# Mutating a nanobody against L antigen family member 3

The target is L antigen family member 3: MEALPLHFQLDVPFPCSTEAQIAHNSLSPDAEPRKGGVSRTLSVQDNVLSVHWQADEARILRVSVGSFLEHLSLVVRTMDRFGPALSDS

The starting nanobody, numbered sequentially along its chain, is: DVQLVESGGGLVHPGGSLRLSCAASGRTFSIYAMGWFRQAPGKDREFVAAIIISDGTTYYADSVQGRFTISRDNDKNSVYLQMNSLKPEDTAVYYCAATIVSGLLDDELFYLYWGRGTQVTVSS

Every structure and every effect on binding described here comes from computation, not experiment.

## V101N

In the V101N mutant, the binder's predicted hold on the target is far weaker. Val101, in CDR3, sits against target Leu10, Val12 and Leu69, and with asparagine there the complex cannot be placed reliably. A polar amide probably suits this greasy patch poorly. The starting design remains the parent, the best design so far, on which each mutant is built.

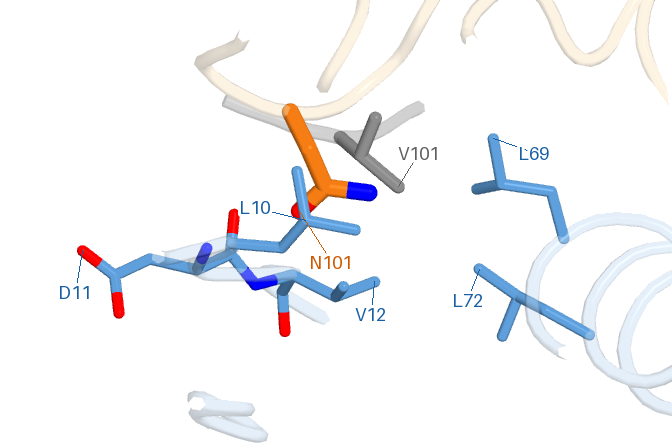
V101N beside target Leu10, Val12 and Leu69, with the old side chain gray, the new one orange and target residues blue. These views use one predicted model apiece and draw its polar contacts as dashes; the description keeps to bonds found in a majority of the models.

## R27K

Modelled binding by the R27K mutant trails that of the parent. In CDR1, Arg27 forms a salt bridge with target Glu19 and leans on target Asp80. Lysine keeps the charge but only the Asp80 contact, perhaps because its reach is shorter.

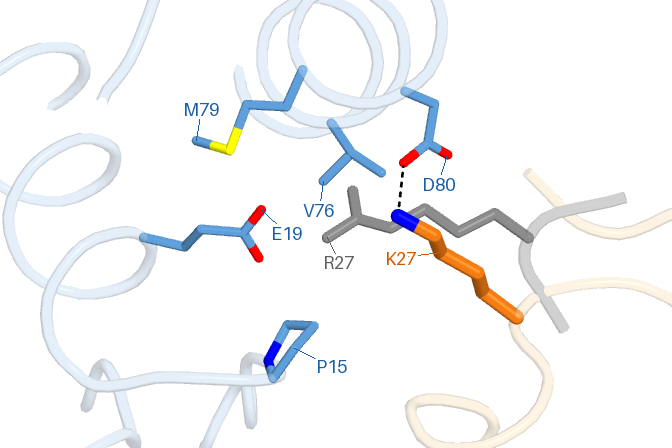
R27K with target Glu19 and Asp80.

## D107E

With D107E, computed binding comes out weaker than for the parent. Either acid at this CDR3 position pairs with target Arg62, and binder Leu109 even gains a contact with target Leu69. The contacts do not explain the loss.

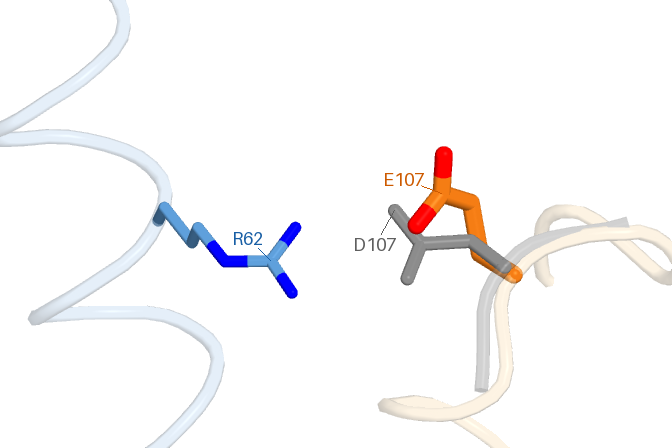
D107E with target Arg62.

## L109Q

Relative to the parent, L109Q is predicted to make the nanobody a poorer binder. Leu109 in CDR3 rests on target Arg62 and Gly66, whereas glutamine only grazes Gly66 and Leu69. This helical surface seems to prefer a nonpolar partner.

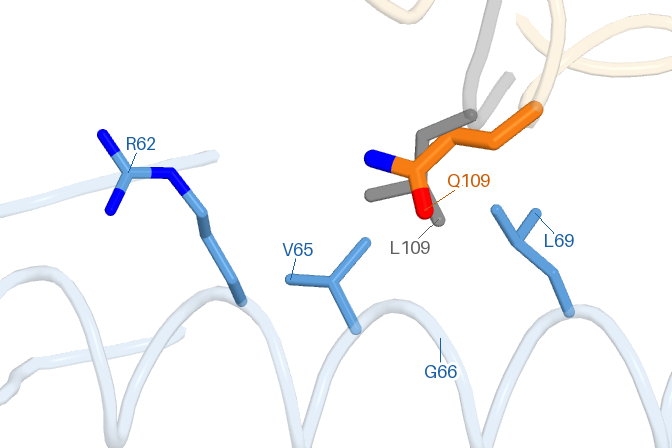
L109Q with target Arg62, Gly66 and Leu69.

## G103V

The G103V mutant's modelled grip on the target is far weaker. Gly103 in CDR3 just brushes target Phe8 and Leu10, and the valine version finds no dependable binding arrangement. There may be little room for a branched side chain, or the loop may need glycine's backbone freedom.

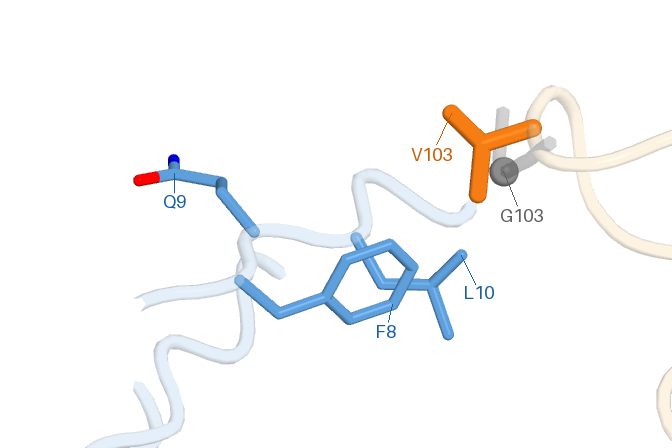
G103V with target Phe8, Gln9 and Leu10.

## R27Q and F29R

Predicted binding by the R27Q, F29R double mutant surpasses that of the parent. In CDR1, Gln27 stays against target Asp80 but gives up the salt bridge to Glu19, and Arg29 only skims target Pro15, where phenylalanine packed. Binder Asp1 also no longer lies close to the like charge of target Asp80. That relief may help, but neither mutation can be credited alone. This mutant becomes the parent, so the Glu19 salt bridge is evidently dispensable.

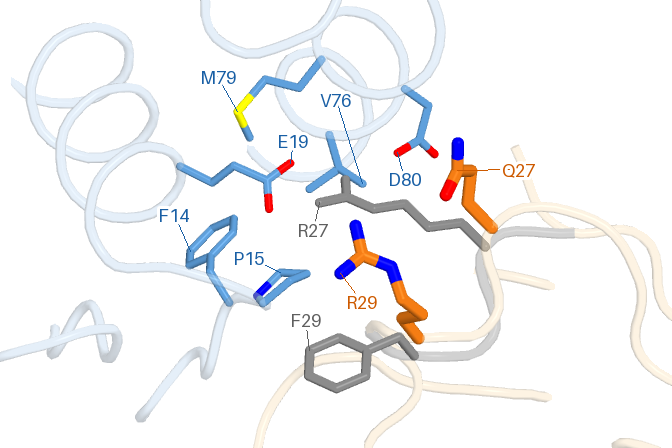
R27Q and F29R with target Pro15, Glu19 and Asp80.

## L109I and Y113L

With L109I and Y113L together in CDR3, computed binding comes out far weaker than for the parent. Ile109 keeps target Arg62 but loses Gly66, and Leu113 lacks the tyrosine's light touch on target Val76. Binder Asp1 also loses its backbone hydrogen bond to target Asp80. Either mutation could be responsible.

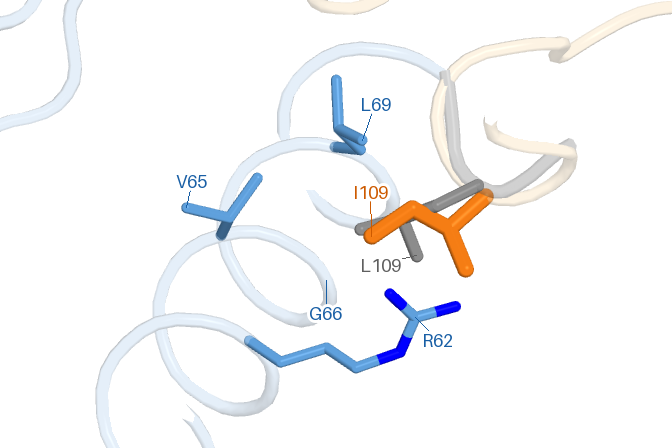
L109I with target Arg62, Val65 and Gly66.

## L112N

Compared with the parent, L112N gives a far poorer binder in the prediction. Leu112 in CDR3 lies against target Leu69, and the asparagine mutant has no well-defined docking. Replacing a leucine pairing with a polar contact is the likely cost.

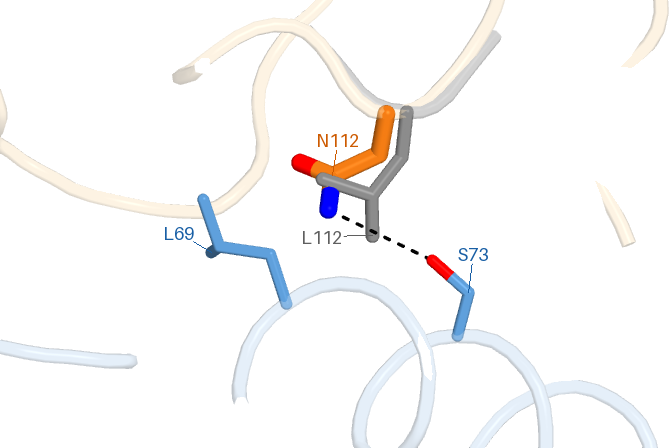
L112N with target Leu69 and Ser73.

## L112I

In the L112I mutant, the binder's expected hold is essentially unchanged. Isoleucine trades target Leu69 for packing against Ser73 and a backbone hydrogen bond to Arg77. Taken with the asparagine result, this suggests that hydrophobic character matters more here than exact shape. The parent keeps leucine.

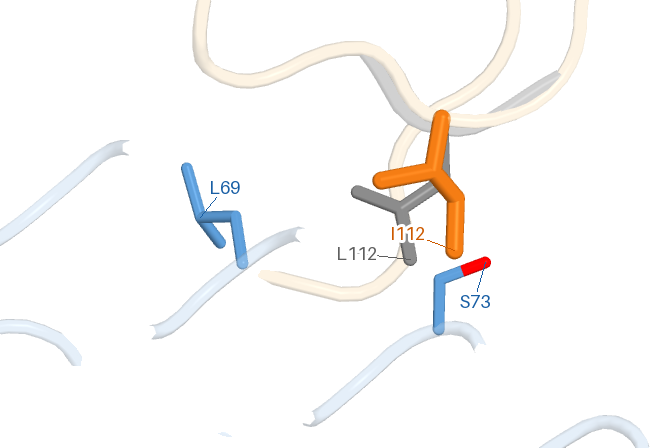
L112I with target Leu69 and Ser73.

## R29S

Modelled binding by the R29S mutant falls behind that of the parent. Both side chains make only glancing contact with target Pro15, but binder Ile100 loses its packing against target Val76. Arginine may therefore act indirectly, through how the loops settle.

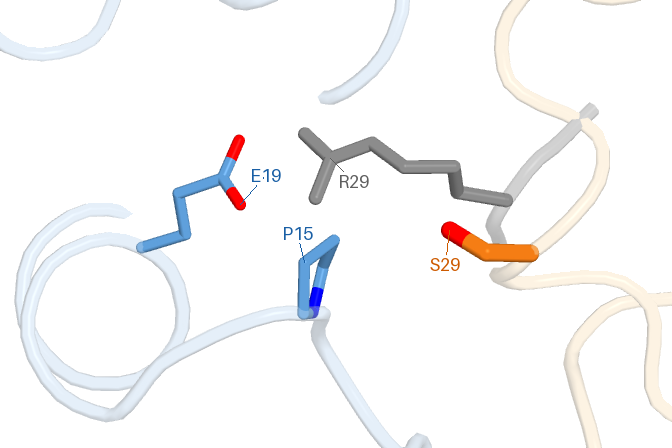
R29S with target Pro15 and Glu19.

## F110E

With F110E, predicted binding is far weaker than for the parent. Phe110 in CDR3 spans target Phe8 and Leu10 on the strand and Val65 and Leu69 on the helix. The glutamate mutant yields no trustworthy complex, presumably because it removes the ring and puts a charge into a hydrophobic cluster.

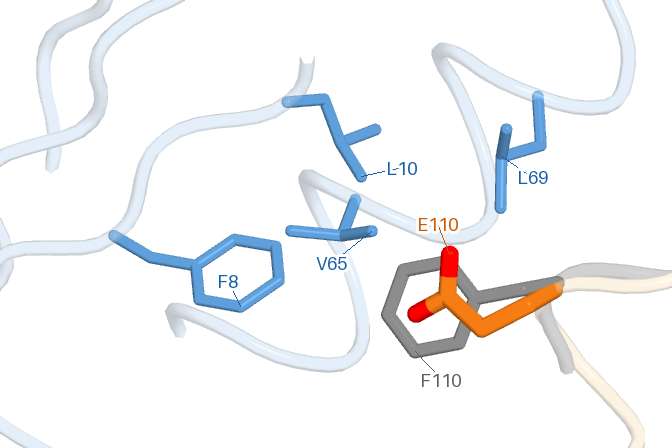
F110E, laid onto the parent's pose, with target Phe8, Leu10, Val65 and Leu69.

## S102N

Relative to the parent, S102N makes the nanobody a better binder in the model. This CDR3 residue keeps its main-chain hydrogen bond with target Asp11, while serine's additional bond to that backbone gives way to asparagine packing against Asp11. The larger side chain probably fits the strand more snugly. S102N is carried forward.

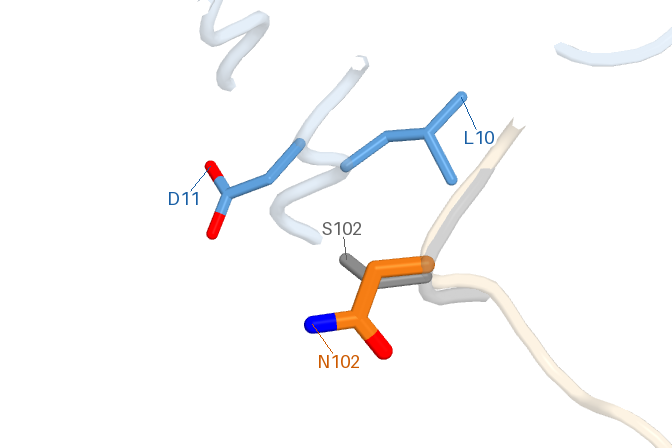
S102N with target Leu10 and Asp11.

## S30Y

In the S30Y mutant, the binder's predicted hold on the target is stronger. Ser30 in CDR1 scarcely reaches target Pro15, whereas tyrosine lies against Phe14, Pro15, Glu19 and Val76 and hydrogen-bonds to Glu19. A ring with a polar tip appears well matched to this mixed surface, outweighing a lost contact between binder Leu112 and target Ser73. Tyr30 joins the parent.

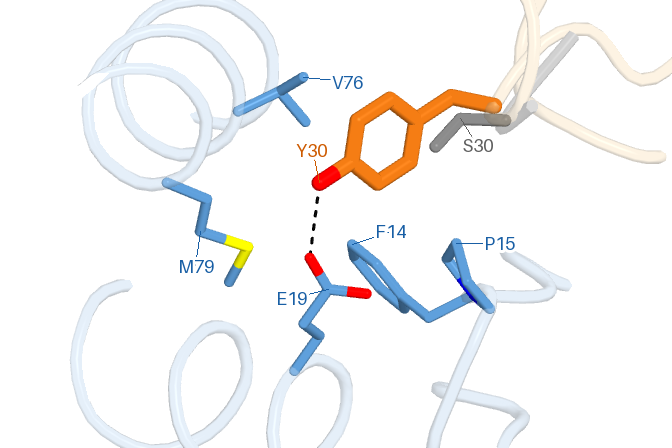
S30Y with target Phe14, Pro15, Glu19 and Val76.

## N102L and G103S

Computed binding by the N102L, G103S mutant trails that of the parent. Leu102 preserves the contacts with target Asp11 and adds Pro13. However, Ser103 no longer brushes target Phe8, and binder Leu104 stops packing against that ring. The valine result makes the loss of glycine my suspect, though this pair does not isolate it.

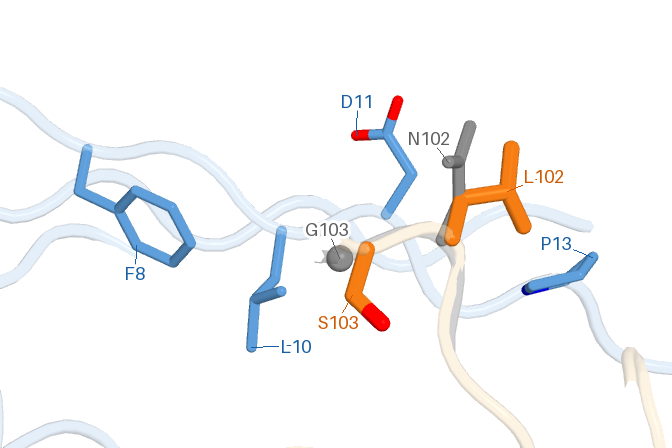
N102L and G103S with target Phe8, Leu10, Asp11 and Pro13.

## Q27R and R29S

With Q27R and R29S, modelled binding comes out weaker than for the parent. Arg27 gains salt bridges to target Glu19 and Asp80 and a hydrogen bond to the Met79 backbone. Meanwhile, Ser29 only grazes target Pro15, against which the parent's arginine now packs, and binder Tyr30 loses its packing with target Glu19. R29S was unfavorable alone, so Arg27 need not be at fault, but its new bonds do not rescue the pair.

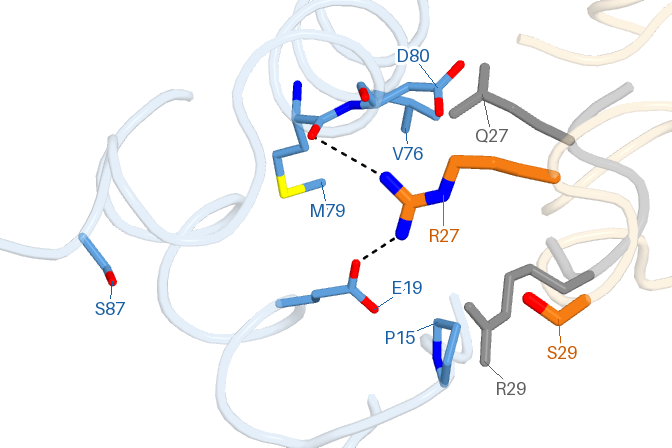
Q27R and R29S with target Pro15, Glu19, Met79 and Asp80.

## G103I

Against the parent, G103I is predicted to give a far poorer binder. Isoleucine packs against target Phe8 and Leu10, which glycine hardly contacts, yet binder Val101 loses target Leu69. As with valine, added bulk may disturb the seating of the loop.

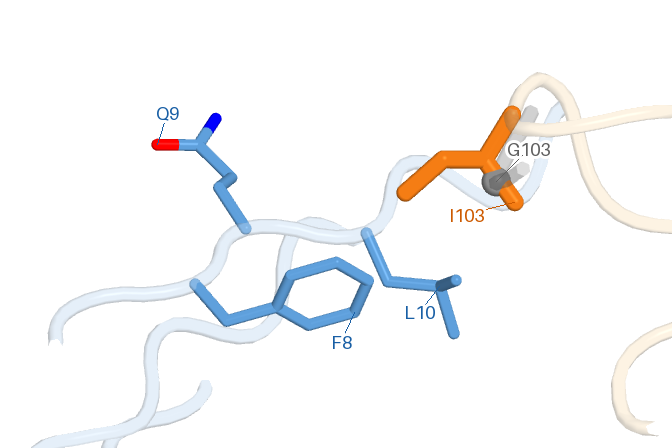
G103I with target Phe8, Gln9 and Leu10.

## L109E

In the L109E mutant, the computed grip on the target is weaker. The parent's Leu109 covers target Arg62, Val65 and Gly66. Glutamate replaces that packing with a salt bridge to Arg62, while binder Asp107 loses its own. The two acids apparently compete for one partner.

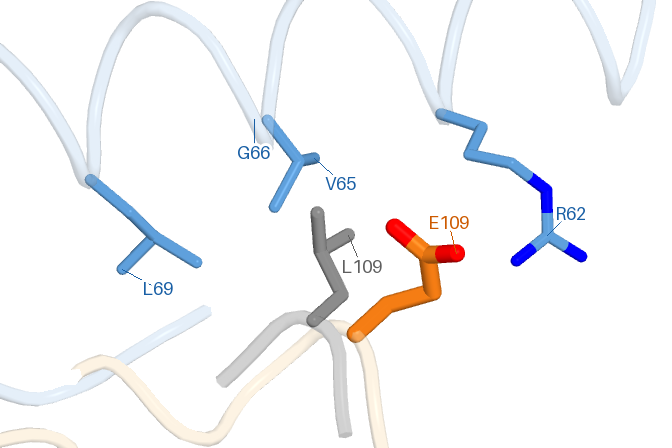
L109E with target Arg62, Val65 and Gly66.

## N102Q

Predicted binding by the N102Q mutant resembles that of the parent. Glutamine retains both kinds of contact with target Asp11 and reaches Pro13, and binder Arg29 gains a salt bridge to target Asp80. These additions bring no clear benefit, so the parent keeps asparagine.

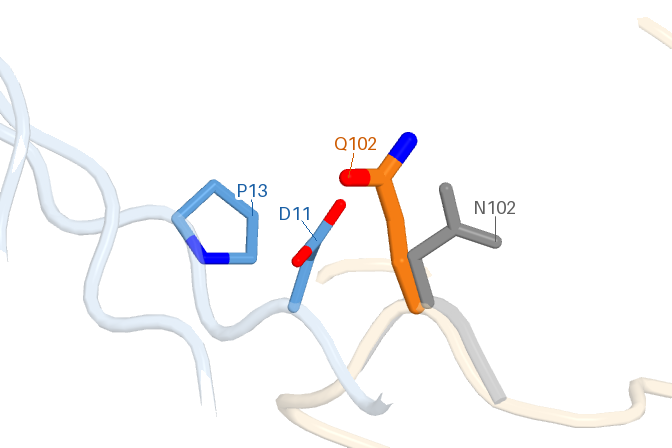
N102Q with target Asp11 and Pro13.

## The final design: R27Q, F29R, S30Y and S102N

The best design overall, predicted to bind far better than the starting nanobody, is: DVQLVESGGGLVHPGGSLRLSCAASGQTRYIYAMGWFRQAPGKDREFVAAIIISDGTTYYADSVQGRFTISRDNDKNSVYLQMNSLKPEDTAVYYCAATIVNGLLDDELFYLYWGRGTQVTVSS

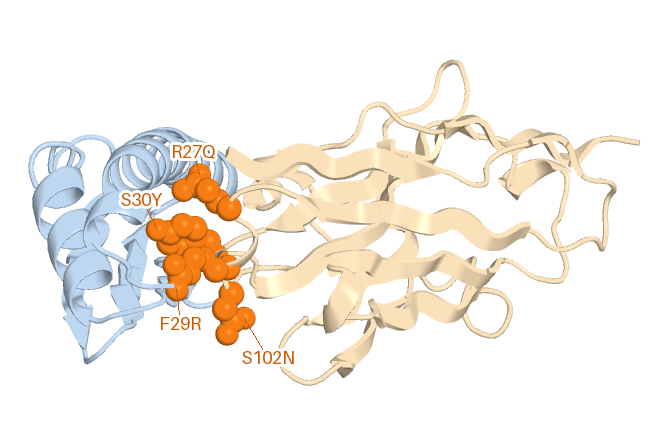
The final complex, with the target pale blue, the binder pale orange and side chains that differ from the start as orange spheres.

## What this target wants

The predictions favor a hydrophobic CDR3 laid across the target's strand and helix. Binder Val101 and Phe110 cover the patch around target Leu10 and Leu69, supported by Ile100 on target Leu72 and Val76 and by Leu104 on target Phe8. Binder position 109 does best with leucine, and 112 accepts leucine or isoleucine. Position 103 favors glycine, 102 takes asparagine or glutamine alongside target Asp11, and 107 prefers aspartate to glutamate opposite target Arg62.

In CDR1, the models favor Tyr30 against target Phe14, Pro15, Glu19 and Val76, with Gln27 and Arg29 as a pair. Framework Asp1 adds a salt bridge to target Arg77.

The predictions argue against polar or charged replacements at binder positions 101, 109, 110 and 112, branched side chains at 103, and serine at 29. They also caution against adding a contact or salt bridge at the expense of existing packing.